Biochemist: What are the two sequences?

Structural biologist: The target is a carboxypeptidase regulatory-like domain-containing protein from Cupriavidus: MQSMLAIAARFNVRLTMVDARRGKPLGGATVVVASQEGRPMLHMTASGPLFYMRLKPGTYRLAVGYQGRDQMRDVVVAREPLELTFRLPVNTLEDDWLLCATPCPRR

The starting 70-residue minibinder is: MKSKYKAIHFMIVPDDDNLIAVIKISSDGKNVKVKYKFIGKFSKEQIEDVKELGKELKEEFEEFLKEENQ

This is the structural model for those sequences.
């Protein structure tokens, strides 16, 4: 069915947060939206992987943070919708520890 | 869990750049909940508009979850 497509079409800036290793949907990232002048508009934690926005045309600064690592993008919002995927490094000590028979490579 | 998308956030900036509404649609696997956050002084009409959108989004998300569960 096309329920998610109908939802997405109503928003012109669509953010997806995923685990950088496997591309799986990732919740808990911090989303910051600011104007071009640096005026903060929103600062919150996205509990799910999807963050959809309806923004007026203009330039914005988007910052997405996870586990102390931030990614920042300046975006220009015009008539065409924007789809942005943030690939967020995820460190789970349990997974790294259990999978390594020798010291793991540094990341 | 039945769905990997446990919550979706929607941010809306109406006519005034100082007004921001956030709609959170989430599911605990059984029920879909909608929560609202309003930043700035929204008029009653603006609040009703955001809530109507939230109701529409909730219905669409509920349909999406039914599709996944079938």

Biochemist: And the site?

Structural biologist: The binder's first strand pairs with the target strand running from L50 to R54, while the binder's helix lies against the target helix bearing M4, I7 and R10. All structures and binding changes here are computed, not measured. Each mutant is compared with the best design so far, the reference.

Biochemist: Is binding worse or better with the swaps F10L and E67H?

Structural biologist: Neither, by prediction, so the reference stays. The smaller L10 still meets the target's F11 and Y52 but no longer reaches its I7. H67 gives up glutamate's contacts with target M1 and S3. Together these losses seem tolerable.

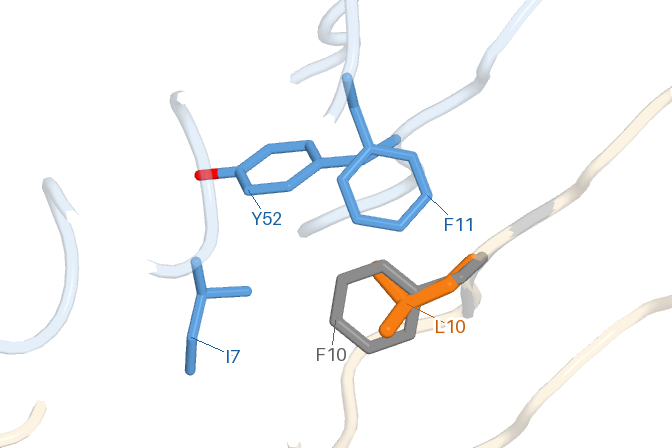
F10L beside target I7, F11 and Y52, with the old side chain gray, the new one orange and target residues blue. Each close-up shows one of several predicted models, with close polar atoms joined by dashes; a bond that most other predictions lack is treated as absent in the text.

Biochemist: Would M11W with E67Y strengthen the grip?

Structural biologist: No, the predicted grip is far weaker. W11 keeps methionine's partners, including target V33, M41 and F51, and adds L55, while Y67 loses the hydrogen bond to target S3. A rigid indole may fit less comfortably than flexible methionine, but the contacts hardly explain so large a drop.

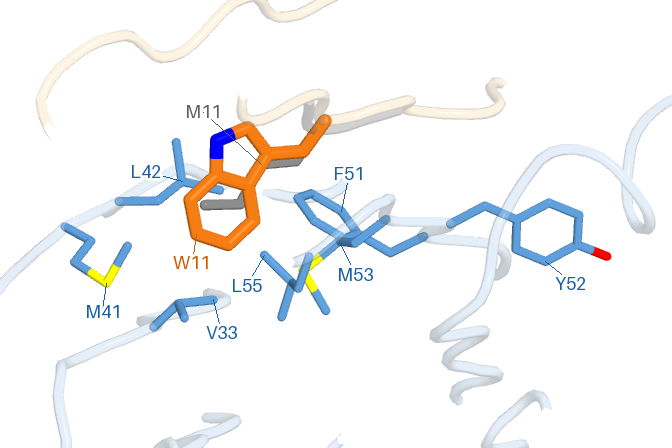
M11W among target V33, M41, L42, F51 and M53.

Biochemist: Which way does binding move with H9N and E60D?

Structural biologist: Upward in the model, making this the reference. On the first strand, N9 keeps the backbone pairing and adds hydrogen bonds to the backbone of target S47 and L50. On the helix, D60 stays against target I7 and gains a salt bridge with R10. Either swap could be responsible.

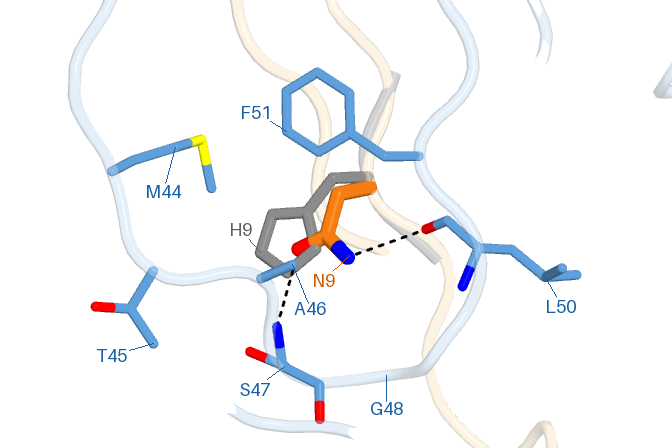
H9N near target M44, S47, L50 and F51.

Biochemist: Do F10N, M11E and E67L give better affinity than the reference?

Structural biologist: No, far poorer predicted affinity, and the model cannot place the binder reliably. F10 and M11 normally sit against hydrophobic target residues, where burying an amide and a charge is probably costly. Leucine also cannot make E67's hydrogen bonds.

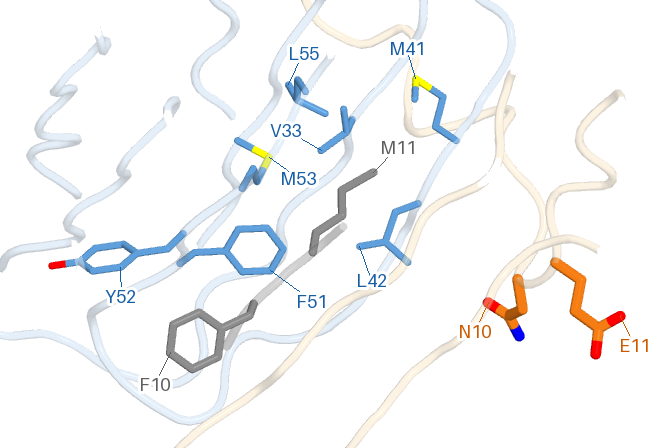
M11E and F10N laid onto the earlier pose, near target M41, F51 and Y52.

Biochemist: Should D15E with D60E enhance or reduce affinity?

Structural biologist: It is expected to reduce it. In the loop, E15 keeps a backbone hydrogen bond to target K56. E60 still touches target I7, but the R10 salt bridge goes, as do hydrogen bonds from binder N9 and K24. The longer acids may align these polar contacts less well.

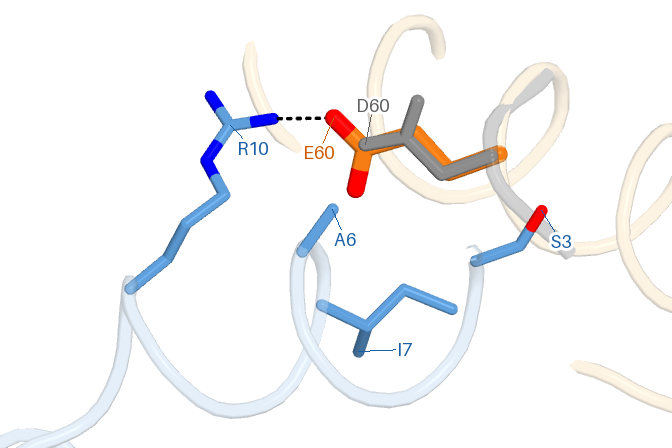
D60E near target I7 and R10.

Biochemist: Is binding better or worse with N9L, L53W and L57D?

Structural biologist: Far worse in the prediction, with no dependable pose. Leucine cannot make N9's side-chain hydrogen bonds, and aspartate puts a charge where L57 meets target I7 and F11. Binder L53 only grazes the target, so its part is unclear.

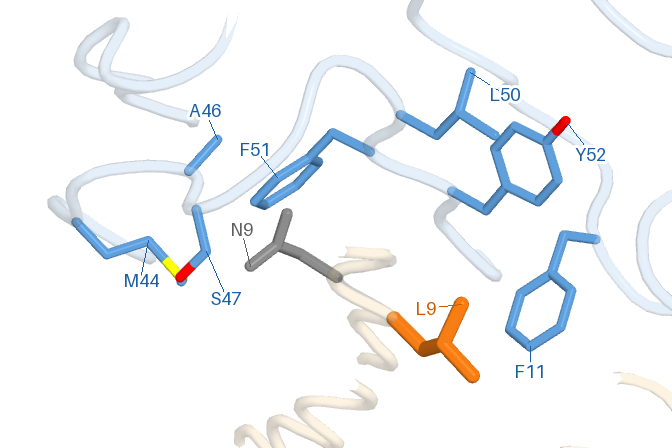
N9L laid onto the earlier pose, near target M44, S47 and L50.

Biochemist: Would M1G, I20V and D60L tighten the hold?

Structural biologist: Yes, modelled binding strengthens, and this becomes the reference. L60 trades the salt bridge for packing against target A6 as well as I7, suggesting that a nonpolar side chain suits this helix face and the bridge is dispensable. V20 keeps isoleucine's contact with target M41, and binder V13 now reaches M41 and L55. Binder position 1 makes no lasting contact either way. No swap can take sole credit.

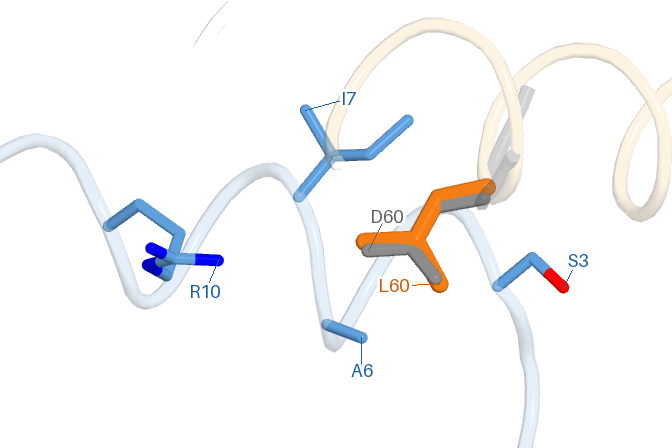
D60L beside target A6, I7 and R10.

Biochemist: What direction does binding take with D17P and K24S?

Structural biologist: Upward by prediction, so both are carried into the reference. P17 loses the salt bridge to target K56 but keeps the backbone hydrogen bond to R39. S24, like the lysine, only brushes target M44. The contacts don't explain the gain, though proline may stiffen the loop.

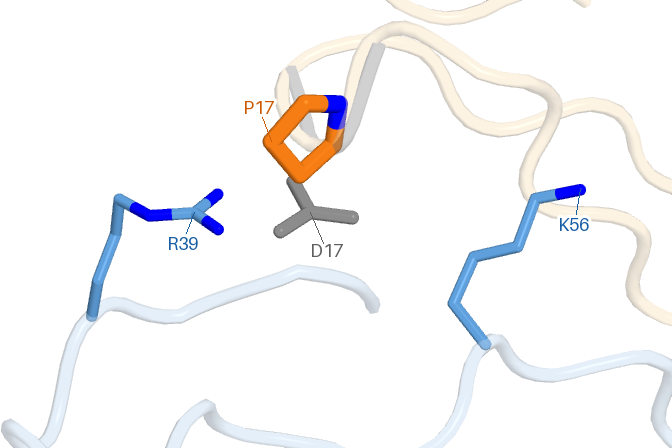
D17P near target R39 and K56.

Biochemist: Do F10Q and F64L beat the reference on affinity?

Structural biologist: No, computed affinity is far poorer. Q10 keeps target F11 but loses I7 and Y52, whereas L64 still meets target M4. Since the earlier leucine mutant holds up, position 10 probably needs hydrophobic character more than an aromatic ring.

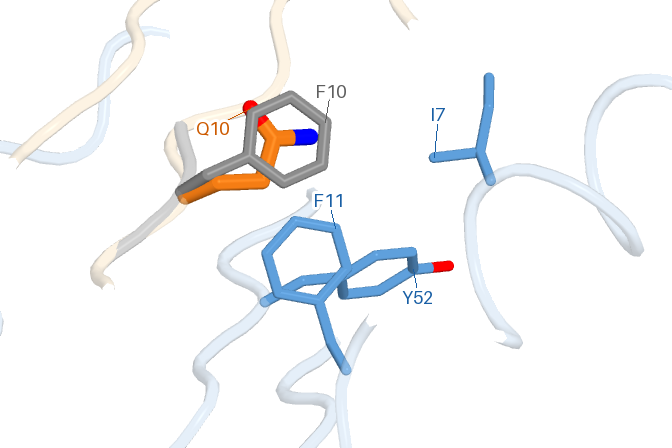
F10Q with target I7, F11 and Y52.

Biochemist: Are P17L and L53M expected to be enhancing or reducing?

Structural biologist: Reducing, in the model. L17 loses the backbone hydrogen bond to target R39, and binder I12 and V13 lose packing against target R54 and L55. Position 53 remains marginal. That fits proline helping to shape the loop, without proving it.

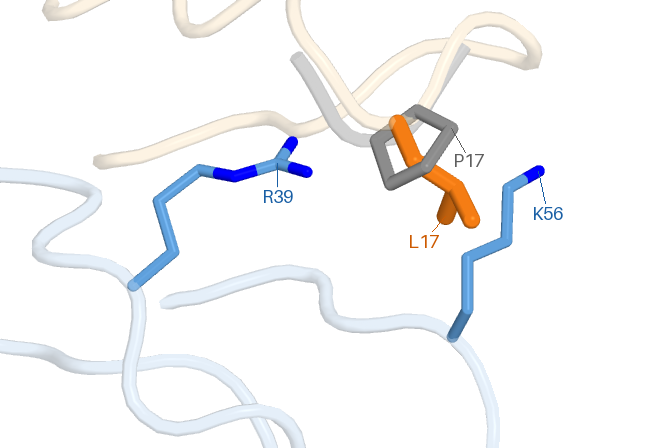
P17L near target R39 and K56.

Biochemist: Worse or better with N9A and M11W?

Structural biologist: Predicted binding is far worse. Both positions lose their backbone hydrogen bonds to the target strand. A9 now touches target F11, and W11 leaves methionine's hydrophobic pocket, just skimming R54. Both mutants containing W11 fare badly, though neither isolates it.

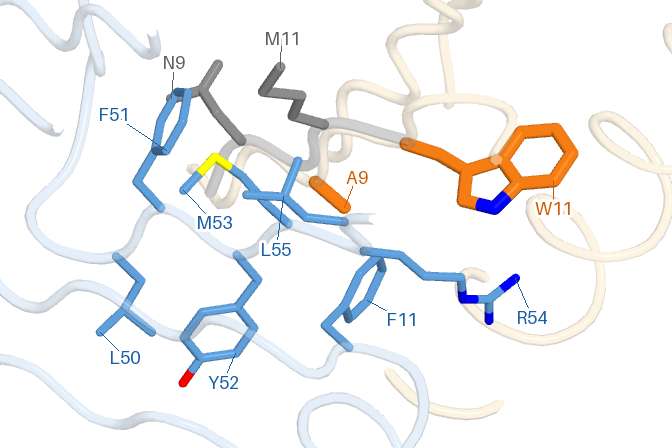
M11W and N9A by target F11 and the strand from L50 to L55.

Biochemist: Would Y5H, E56Q and L57F strengthen binding?

Structural biologist: No, the modelled grip weakens greatly. H5 loses tyrosine's packing against target P49 and L50, and neutral Q56 loses the salt bridge to R10. F57 keeps target I7 and F11 and adds R10, yet binder V13 unpairs from target R54. The larger ring may shift the fit, or the lost contacts may suffice.

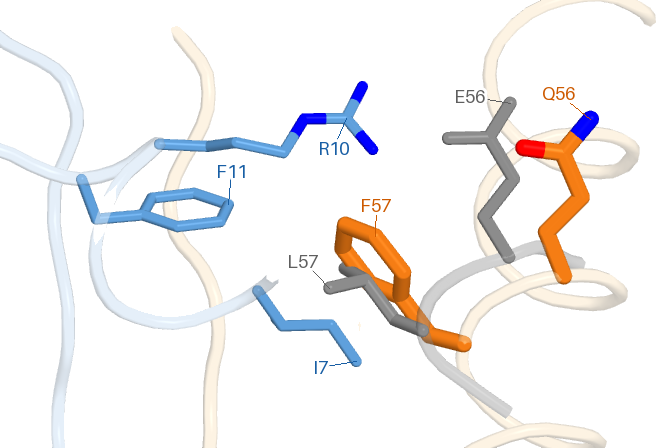
L57F and E56Q beside target I7, R10 and F11.

Biochemist: Which way do I8S, N9I and L60Y take binding?

Structural biologist: Steeply downward in the prediction, and the pose moves. S8 exchanges packing against target L50 and Y52 for hydrogen bonds to S47. I9 loses its strand pairing, and binder F10 pairs with target Y52 instead, suggesting a slipped register. Y60 keeps leucine's partners, target A6 and I7.

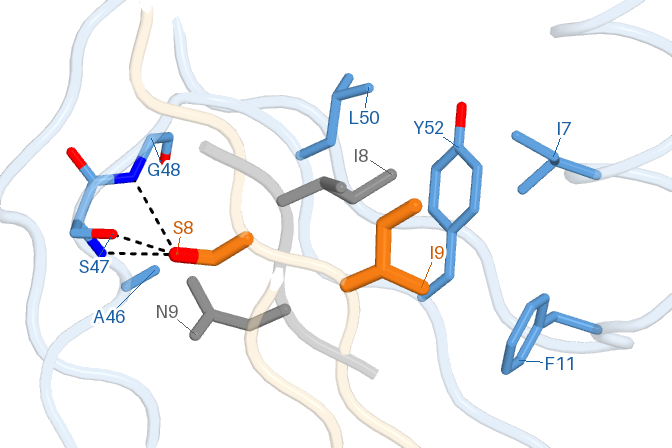
N9I and I8S near target F11, S47, L50 and Y52.

Biochemist: Do N18L, F61K and E67W improve on the reference's affinity?

Structural biologist: No, predicted affinity is much poorer. L18 touches target R39 without asparagine's hydrogen bond, and W67 rests against target M1, losing the hydrogen bonds to M1 and S3. F61 hardly meets the target, so lysine there may instead disturb the binder's own core.

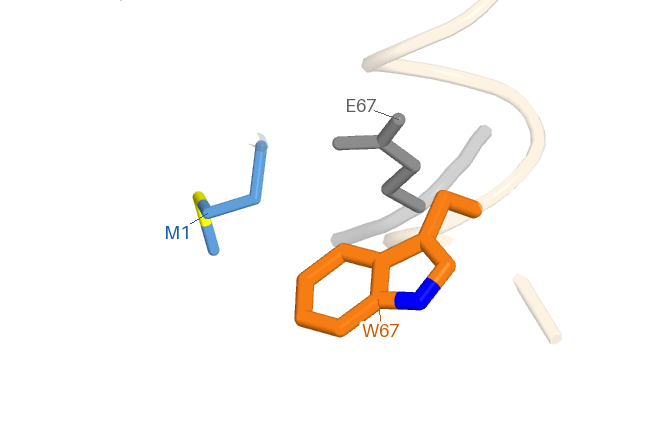
E67W near target M1, with the old binder laid onto the new pose.

Biochemist: Is S24F with L53W likely to be enhancing or reducing?

Structural biologist: Neither is expected, and the reference stands. Both residues go from glancing contact to packing, F24 against target M44 and W53 against R10 and F11, while binder I12 loses target R54. These edges apparently accept bulk without rewarding it.

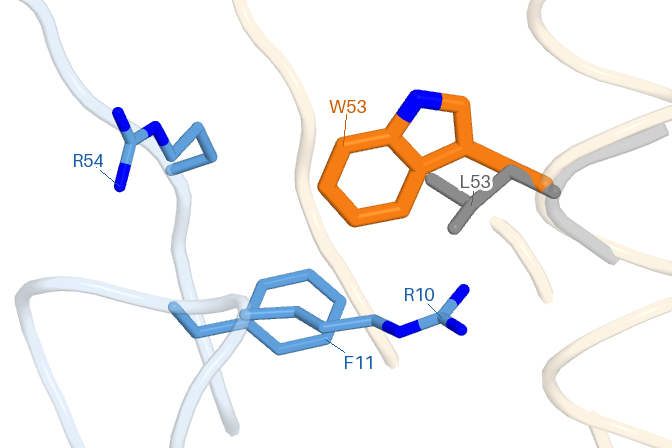
L53W near target R10, F11 and R54.

Biochemist: Is binding worse or better with I8V and L57M?

Structural biologist: Worse, as modelled. V8, one carbon shorter, keeps target L50 but loses Y52. M57 meets target I7 and F11 just as leucine does. The lost contact is a plausible cause, although methionine's flexibility could contribute.

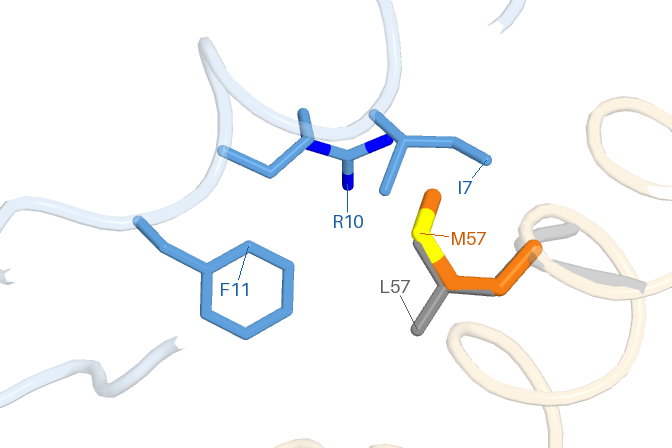
L57M beside target I7, R10 and F11.

Biochemist: Which design comes out best overall?

Structural biologist: The one carrying M1G, H9N, D17P, I20V, K24S and E60L, the last by way of aspartate. It has a confidently modelled interface and is predicted to bind far better than the start: GKSKYKAINFMIVPDDPNLVAVISISSDGKNVKVKYKFIGKFSKEQIEDVKELGKELKELFEEFLKEENQ

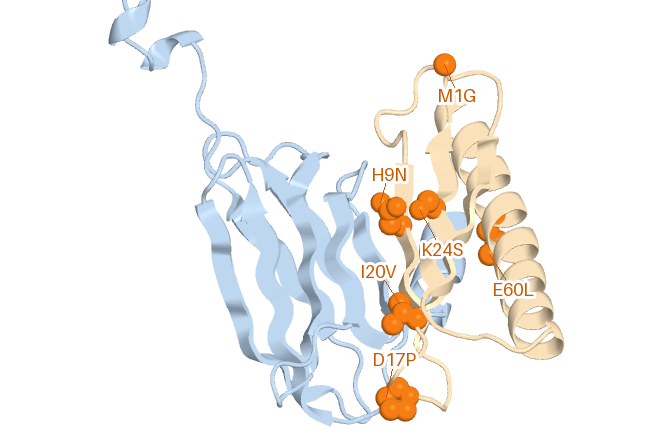
The final complex, with the target pale blue, the binder pale orange and side chains that differ from the start as orange spheres.

Biochemist: So what does this target want from a binder?

Structural biologist: The predictions favor a strand paired with target L50, Y52 and R54 through binder positions 9, 11 and 13. They favor asparagine at 9, isoleucine at 8, a hydrophobe at 10, and flexible methionine at 11 among target V33, M41, L42, F51 and M53.

On the binder's helix, they favor leucines at 57 and 60 against target I7. The best design also keeps E56 by target R10, Y5 by P49 and L50, and P17 and N18 by R39.

They argue against polar or charged residues at binder 10, 11 and 57, tryptophan at 11, and nonpolar replacements for N9. These swaps all come in combinations, so each preference is an inference.